Interviewer: What chemical problem does this site on the flagellar basal body rod protein FlgB, from Acidimicrobiaceae, pose?

Designer: It is a mostly helical surface where oily side chains lie among charged and polar ones, with a short stretch of strand alongside. A binder has to cover the oily parts without burying polar groups unpartnered. The structures and binding effects here are all computed, not measured, and may be mistaken.

Interviewer: The target sequence is MGGPVVQALQFALDGLTIQQNVQANNIANVSTPGFTASRVDFASSLQSALASSTSGAPAVASVAITGSSRLPSTNGNNVSMSQELVGIEKSTVWYQSASAEINNQYHLMRGSAGGSY

The starting minibinder, our first reference, is MSEELKAIIILLGIIKGNSGIDEDDLKSPEETLDELKEYIKEEYPDIPDEEIEEFIDKLKSFL

This is the structural model for those sequences.
């Protein structure tokens, strides 16, 4: 399936999916006493994957999940609904952008009729 | 502009949007795309500015 750049796009989609799932889980726990929101960090792995795609070297990709450092409220919960919703909006834009580009790359490799999306 | 470059631009946008540890980095998706636009214009001067702007505008259509 495609070259190194397509592989990096596929990793990005995987990371964005995990990010969206984590964001939804944070929102589901907005009222849970003692809950610490989770954060997803895959930017450094994606940066390494992108650098490898331009050099042709194999990429190693991973997604890190860590606890948010936001100051908690009095019940120990540090979920911010507004920050989670903004994060989902961003993740959706990037997911749709990467997904559309993967479809374009796939159609070009196959030489098929013009793609949609 | 090549499809490979378009993919690289998207990847750079994701990296820039997901690179902070700090919780207060809440740039809007539109602001993030505008910053990416200017970055790509500077990094790829051989590509007409109009092509870069059209591609970024297409990404903004997902907002």
């Amino acid at each position: 399936m495609g070259g190194p750049v397509v592989q990096a796009l596929q990793f990005a989609l995987d990371g964005l999916t995990i990010q969206q799932n984590v964001q939804a889980n944070n929102i589901a726990n907005v009222s849970t006493p003692g809950f610490t929101a989770s954060r997803v960090d895959f930017a450094s792995s994606l940066q390494s994957a992108l650098a490898s795609s331009t050099s042709g070297a194999p990429a190693v990709a991973s997604v890190a999940i860590t606890g948010s450092s936001r100051l908690p409220s009095t019940n120990g919960n540090n979920v911010s609904m507004s920050q989670e919703l903004v994060g989902i909006e961003k993740s959706t834009v990037w997911y749709q952008s990467a997904s559309a580009e993967i479809n374009n790359q796939y159609h070009l490799m196959r030489g098929s009729a013009g793609g949609s999306y | 502009m090549s499809e490979e470059l378009k993919a690289i631009i998207i990847l750079l946008g994701i990296i820039k949007g997901n690179s902070g540890i700090d919780e207060d980095d809440l740039k809007s998706p539109e602001e993030t795309l505008d910053e990416l636009k200017e970055y790509i214009k500077e990094e790829y001067p051989d590509i007409p500015d109009e092509e870069i702007e059209e591609f970024i505008d297409k990404l903004k259509s997902f907002l």

What happens with binder Glu3 to Asp, Gly17 to Met, Leu26 to Glu and Thr32 to Asp?

Designer: Predicted binding is improved, and this variant becomes the reference. Asp3 adds a hydrogen bond to target Asn104, though it stays near the like-charged Glu101. Met17 reaches target Gln19, Lys90 and Trp94, where glycine had no lasting contact, and Asp32 forms a salt bridge with target Lys90. Glu26 loosens the contact with target Gln83. No single substitution can take the credit.

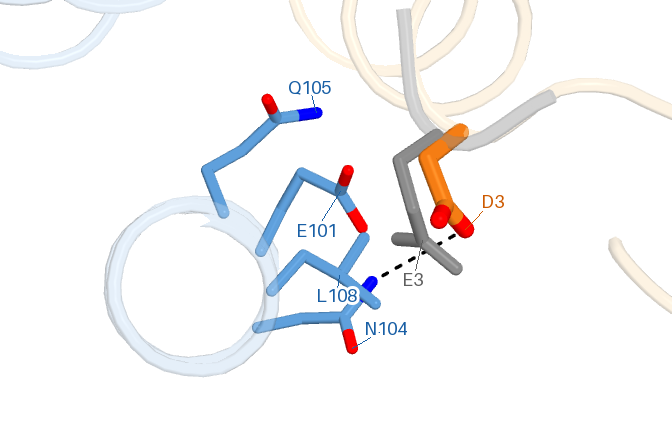
Binder Glu3 to Asp near target Glu101, Asn104, Gln105 and Leu108, with the old side chain gray, the new one orange and target residues blue. The close-ups each come from a single predicted structure, whose polar contacts are dashed; the text goes by what most predictions agree on, which may be fewer bonds.

Interviewer: And Asp32 to Leu with Leu59 to Phe?

Designer: Computed binding goes down sharply. Leu32 still touches target Lys90 but cannot pair with its charge, while Phe59, in the third helix, meets target Trp94 and Ser97 as leucine did. The lost salt bridge is a plausible cause, although the larger ring may contribute.

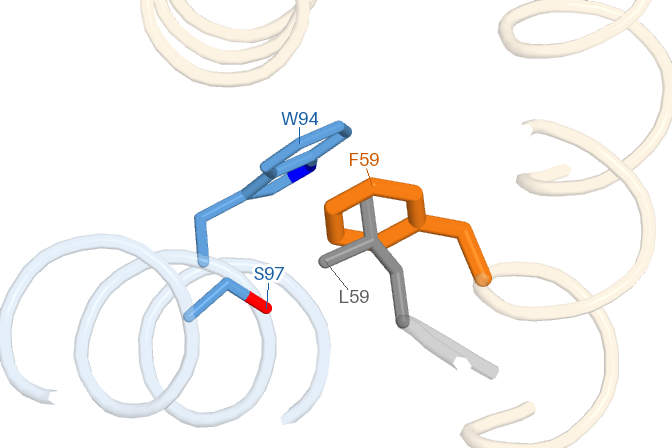
Binder Leu59 to Phe beside target Trp94 and Ser97.

Interviewer: What about Asp3 to Thr, Gly13 to Lys, Leu36 to Phe and Leu63 to Phe?

Designer: This is a far poorer predicted binder, with no reliable placement on the target. In the reference, binder Asp3 hydrogen-bonds to target Asn104, Gly13 and Leu36 lie by target Trp94, and Leu63 meets target Val93. Lysine might crowd the space glycine leaves, but there are no trustworthy new contacts to judge by.

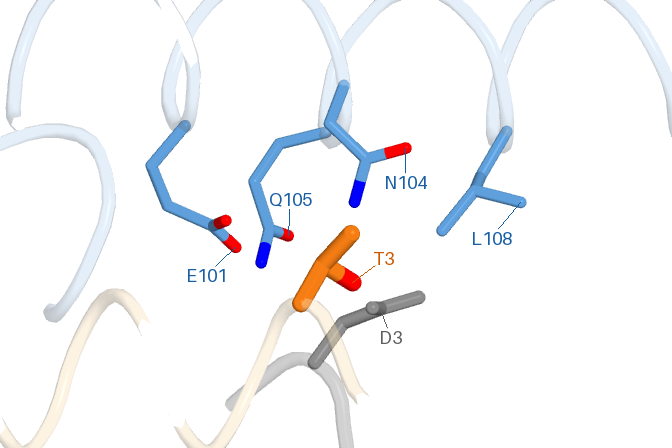
Binder Asp3 to Thr, laid onto the earlier pose, near target Glu101, Asn104, Gln105 and Leu108.

Interviewer: How does Leu12 to Tyr with Leu36 to Phe fare?

Designer: Predicted binding is essentially unchanged, so the reference stays. Tyr12 gives up a marginal contact with target Leu50, and Phe36 rests against target Trp94 as leucine did. That suggests Phe36 alone does not explain the previous collapse.

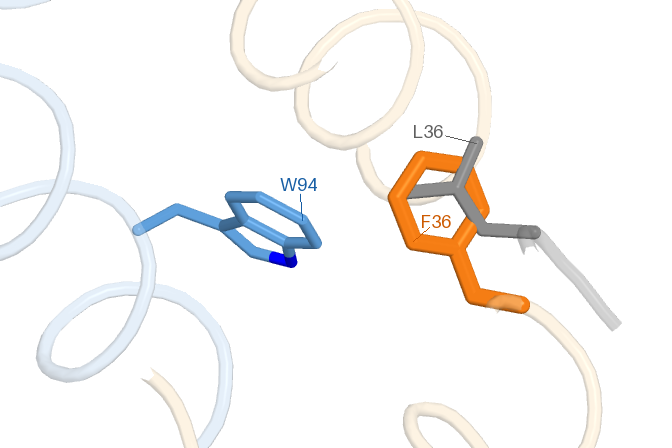
Binder Leu36 to Phe beside target Trp94.

Interviewer: And Ile15 to Phe with Asp22 to Arg?

Designer: The prediction is about level, and neither is kept. Phe15 touches target Ala43 instead of Leu46 and Gln47. Arg22 trades hydrogen bonds with target Ser68 and Ser69 for a salt bridge with target Asp41, and binder Asp24 pairs with target Arg39. Gains and losses may cancel.

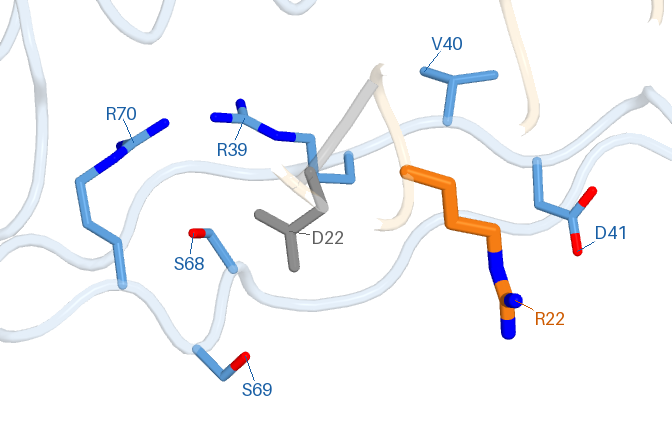
Binder Asp22 to Arg near target Arg39, Asp41, Ser68 and Ser69.

Interviewer: What do Asp22 to Asn and Lys27 to Asn do?

Designer: The pair is predicted to improve binding and enters the reference. Asn22 leaves target Ser68 and Ser69 to hydrogen-bond with the strand at Arg39 and Val40, while binder Asp24 gains salt bridges with target Arg39 and Arg70. Asn27, in a loop, keeps the backbone hydrogen bond to target Lys90. A neutral amide may suit the strand, and removing a positive charge near Lys90 could also help.

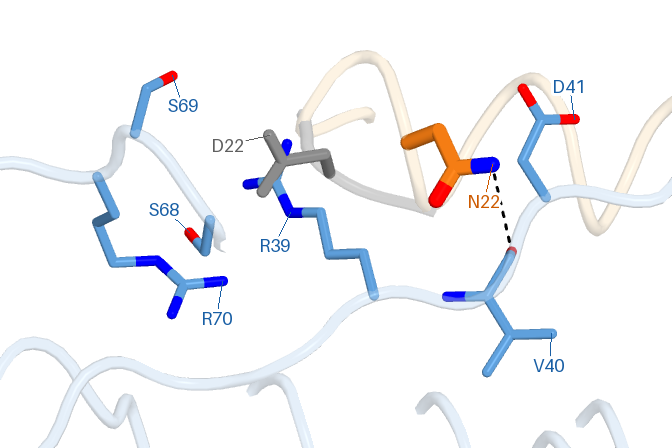
Binder Asp22 to Asn near target Arg39, Val40, Ser68 and Ser69.

Interviewer: What about Ala7 to Gly and Leu33 to Asp?

Designer: Predicted binding is greatly reduced, and no dependable bound arrangement emerges. Binder Ala7 lay against target Glu101, and Leu33 against target Trp94. Glycine tends to weaken a helix, and aspartate puts charge where an oily group met an aromatic ring, so either could be responsible.

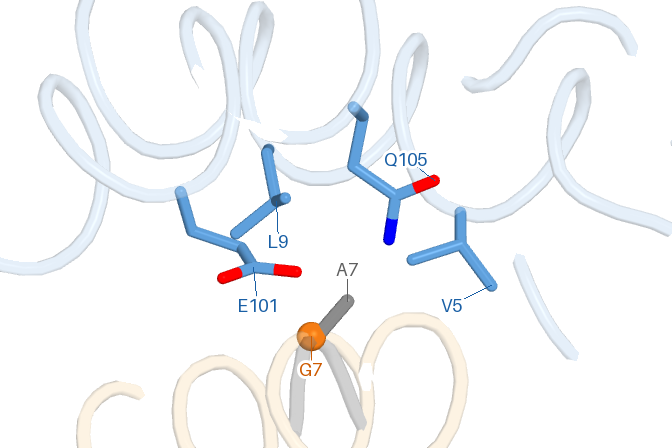
Binder Ala7 to Gly near target Val5, Leu9, Glu101 and Gln105.

Interviewer: And Ile21 to Tyr with Pro29 to Arg?

Designer: That variant comes out behind in the prediction. Tyr21 firms up isoleucine's faint contacts with target Gln19, Gln23 and Arg39, and hydrogen-bonds to the backbone of target Ser38. Arg29 meets target Val93 instead of Glu89 and Lys90, and binder Leu36 loses target Trp94. Replacing the proline may unsettle the second helix.

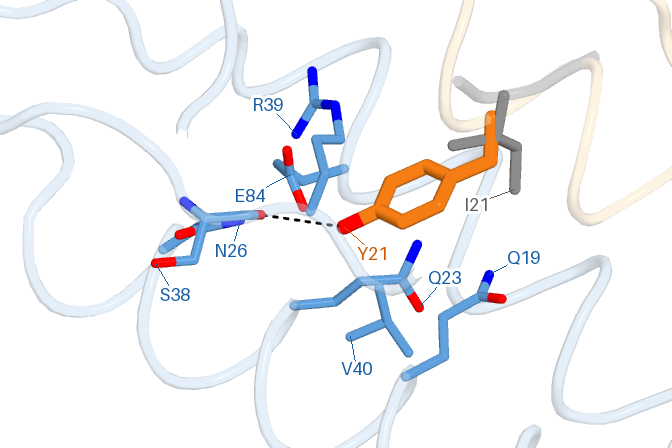
Binder Ile21 to Tyr near target Gln19, Gln23, Ser38 and Arg39.

Interviewer: How about Leu12 to Ile with Ser19 to Lys?

Designer: Computed binding goes up, giving a new reference. Serine only grazed target Ala43, whereas Lys19 lies against it and hydrogen-bonds to target Gln47. Ile12 loses the contact with target Leu50, so lysine's longer reach is the likelier explanation, though it is not isolated.

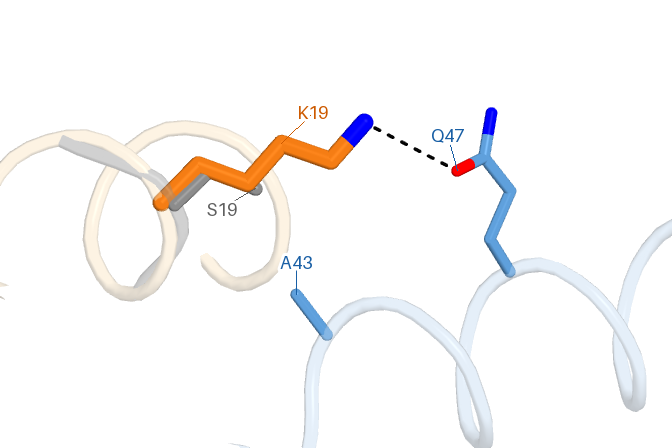
Binder Ser19 to Lys beside target Ala43 and Gln47.

Interviewer: What follows from Leu36 to Tyr and Leu63 to Gln?

Designer: Together they are predicted to impair binding severely. The leucines touched target Trp94 and Val93 respectively, and neither replacement holds a contact. Binder Asn27 also loses its hydrogen bond to target Lys90. Since phenylalanine was tolerated at binder position 36, tyrosine's hydroxyl is a suspect, but so is Gln63.

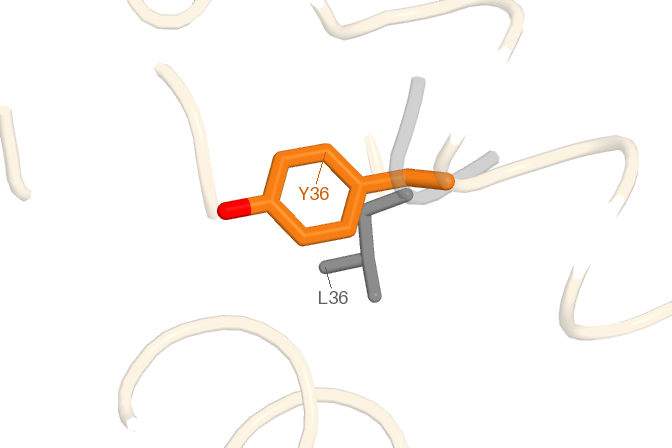
Binder Leu36 to Tyr, with the old binder laid onto the new pose and no target residue close enough to draw.

Interviewer: And Met17 to Trp with Glu26 to Gln?

Designer: The result is a much poorer predicted binder. Trp17 keeps target Lys90 and Trp94 and adds Leu16, Gln19, Phe42 and Ser91, while Gln26 skims target Gln83 as before. However, binder Ile14 loses target Ala12 and Leu16, and binder Asn18 its hydrogen bond to target Gln19. The bulky ring may be displacing its neighbors.

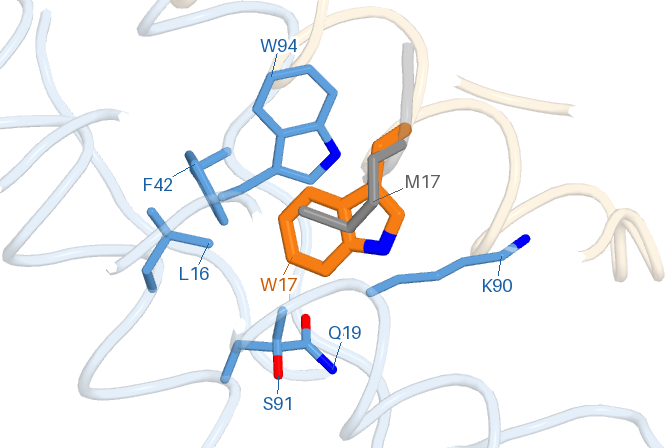
Binder Met17 to Trp among target Leu16, Gln19, Phe42, Lys90, Ser91 and Trp94.

Interviewer: What about Glu26 to Val with Asp32 to Glu?

Designer: Predicted binding hardly moves, and the reference stands. Val26 sits more firmly against target Gln83, and Glu32 preserves the salt bridge with target Lys90. Either acid seems able to serve there.

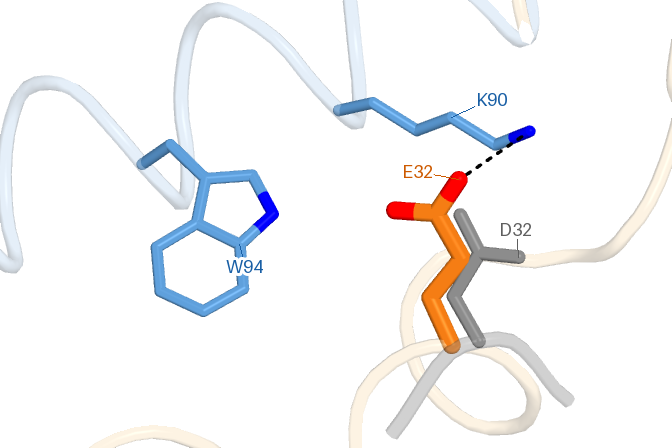
Binder Asp32 to Glu near target Lys90 and Trp94.

Interviewer: And Asp32 to Ser with Phe62 to Trp?

Designer: Here computed binding goes down. Ser32 offers target Lys90 a hydrogen bond in place of the salt bridge, and Trp62 keeps target Gln96 but exchanges Ser97 for Ala100. This fits a preference for an acid at binder position 32, though the tryptophan could also cost something.

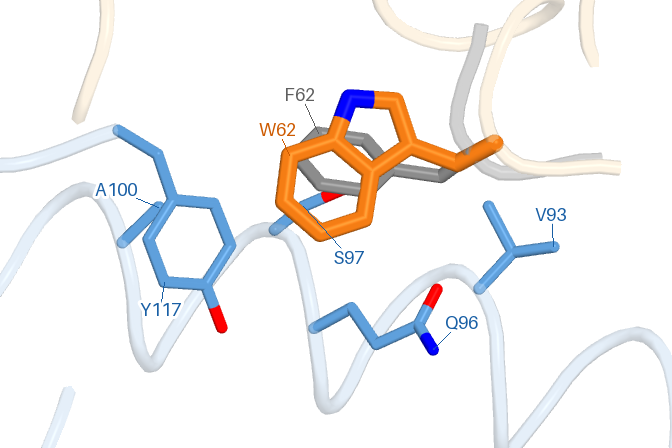
Binder Phe62 to Trp near target Val93, Gln96, Ser97 and Ala100.

Interviewer: How do Asn22 to Asp and Phe62 to Tyr compare with the reference?

Designer: They come out behind in the prediction. Asp22 gains a salt bridge with target Arg39 but loses the hydrogen bond to the backbone of target Val40. Tyr62 meets target Gln96 and Ser97 as phenylalanine did. Unlike asparagine, aspartate has no side-chain hydrogen to donate, which may matter more than the charge pair.

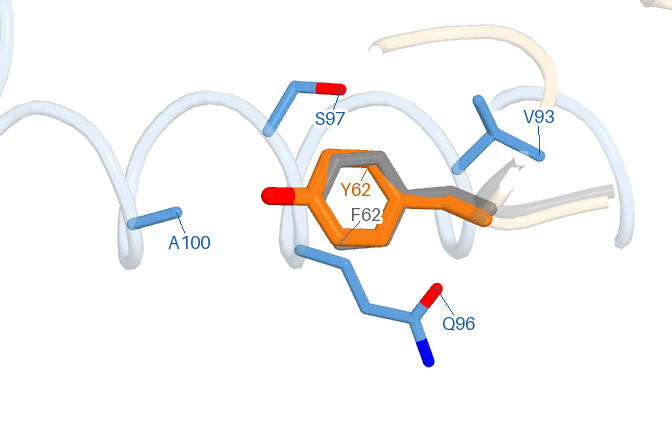
Binder Phe62 to Tyr near target Val93, Gln96, Ser97 and Ala100.

Interviewer: What about Lys58 to Tyr with Leu63 to Ala?

Designer: This is a better predicted binder, and it becomes the reference. Tyr58 just brushes target Ala100, where lysine had no lasting contact, and Ala63 loosens the contact with target Val93. Elsewhere, binder Asp24 and Glu26 settle against target Gln83, and Glu26 hydrogen-bonds to target Ser82. The substituted residues' own contacts do not explain the gain.

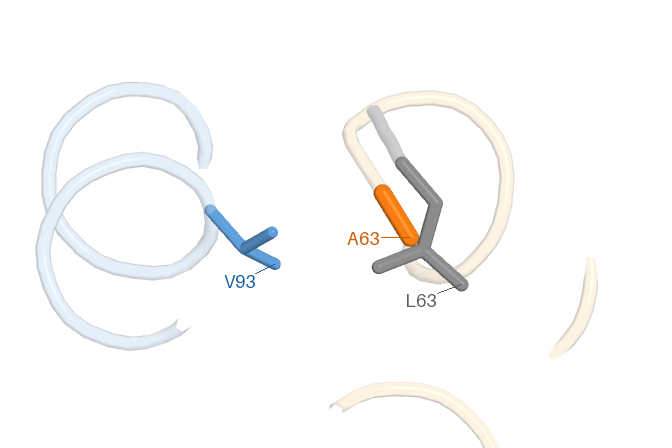
Binder Leu63 to Ala beside target Val93.

Interviewer: And Glu26 to Met, Ser28 to Gly, Phe62 to Ser and Ala63 to Lys?

Designer: Predicted binding is heavily reduced. Met26 still touches target Ser82 and Gln83 but loses the hydrogen bonds to them. Ser62 only grazes target Gln96 and Ser97, where phenylalanine covered those along with Val93 and Ala100. Gly28 and Lys63 make faint contacts, like their predecessors. Losing the ring and the hydrogen bonds could both matter.

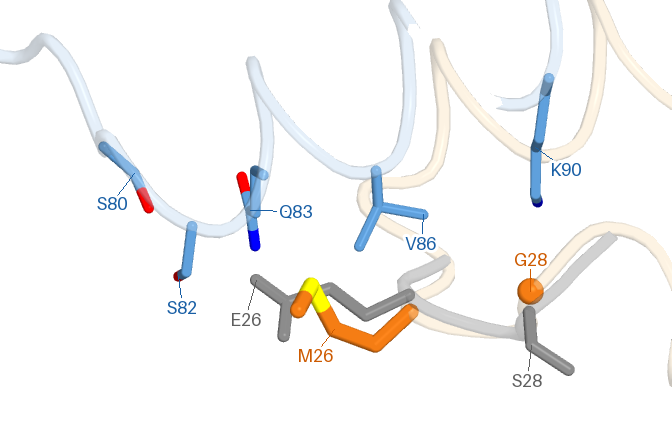
Binder Glu26 to Met and Ser28 to Gly near target Ser82, Gln83, Val86 and Lys90.

Interviewer: What about Asn18 to Met with Ala63 to Ser?

Designer: Computed binding stays about the same, so neither is adopted. Asn18 hydrogen-bonded to target Gln19 and the backbone of Val40, Phe42 and Ala43. Met18 instead lies against target Asp41, Phe42 and Ala43, perhaps compensating through nonpolar contact. Ser63, like alanine, just reaches target Val93.

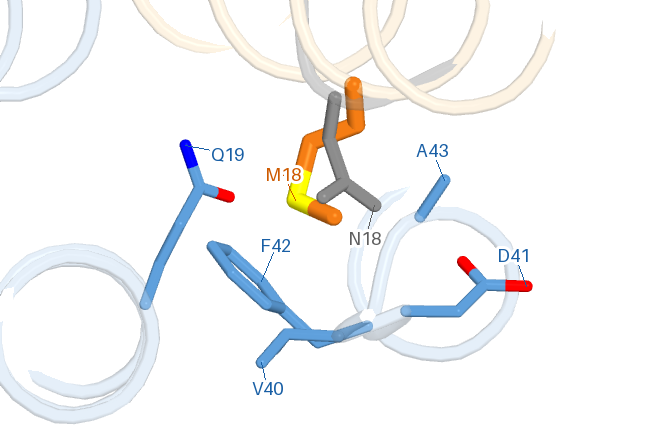
Binder Asn18 to Met near target Gln19, Val40, Asp41, Phe42 and Ala43.

Interviewer: Which design is best overall?

Designer: The variant that introduced Tyr58 and Ala63. It also carries Asp3, Ile12, Met17, Lys19, Asn22, Glu26, Asn27 and Asp32, and is a far better predicted binder than the start, with a confidently modelled interface.

Its sequence is MSDELKAIIILIGIIKMNKGINEDDENSPEEDLDELKEYIKEEYPDIPDEEIEEFIDYLKSFA

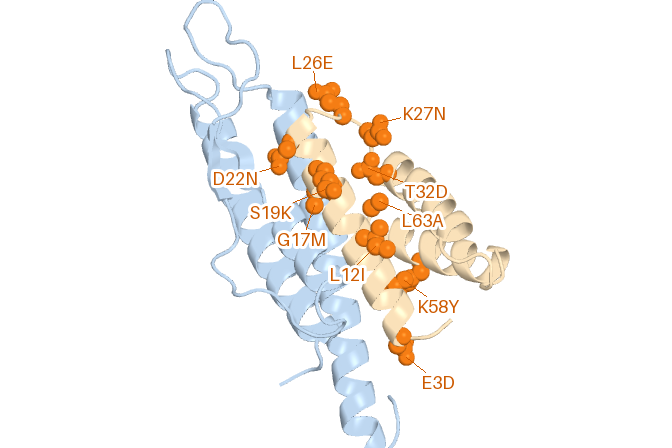
The final complex, with the target pale blue, the binder pale orange and side chains that differ from the start as orange spheres.

Interviewer: What does this target want from a binder?

Designer: The predictions favor a nonpolar helix face, with binder Ile10, Leu11, Ile14 and Ile15 covering the surface around target Leu9, Phe42, Leu46 and Trp94, although Ile15 seems replaceable. Binder Met17, Leu33, Leu36 and Leu59 also surround Trp94, and binder Phe62 covers the patch from target Val93 to Ala100.

Around that core, they favor an acid at binder position 32 for target Lys90, binder Asp24 for target Arg39 and Arg70, binder Asn22 for the strand and binder Lys19 for target Gln47. Binder positions 12 and 18 look more permissive, and a small residue suffices at 63.

They argue against removing the acid at binder position 32, putting tryptophan at 17, placing polar groups at 33 or 36, and replacing Phe62. Each warning is an inference, because those substitutions all came with others.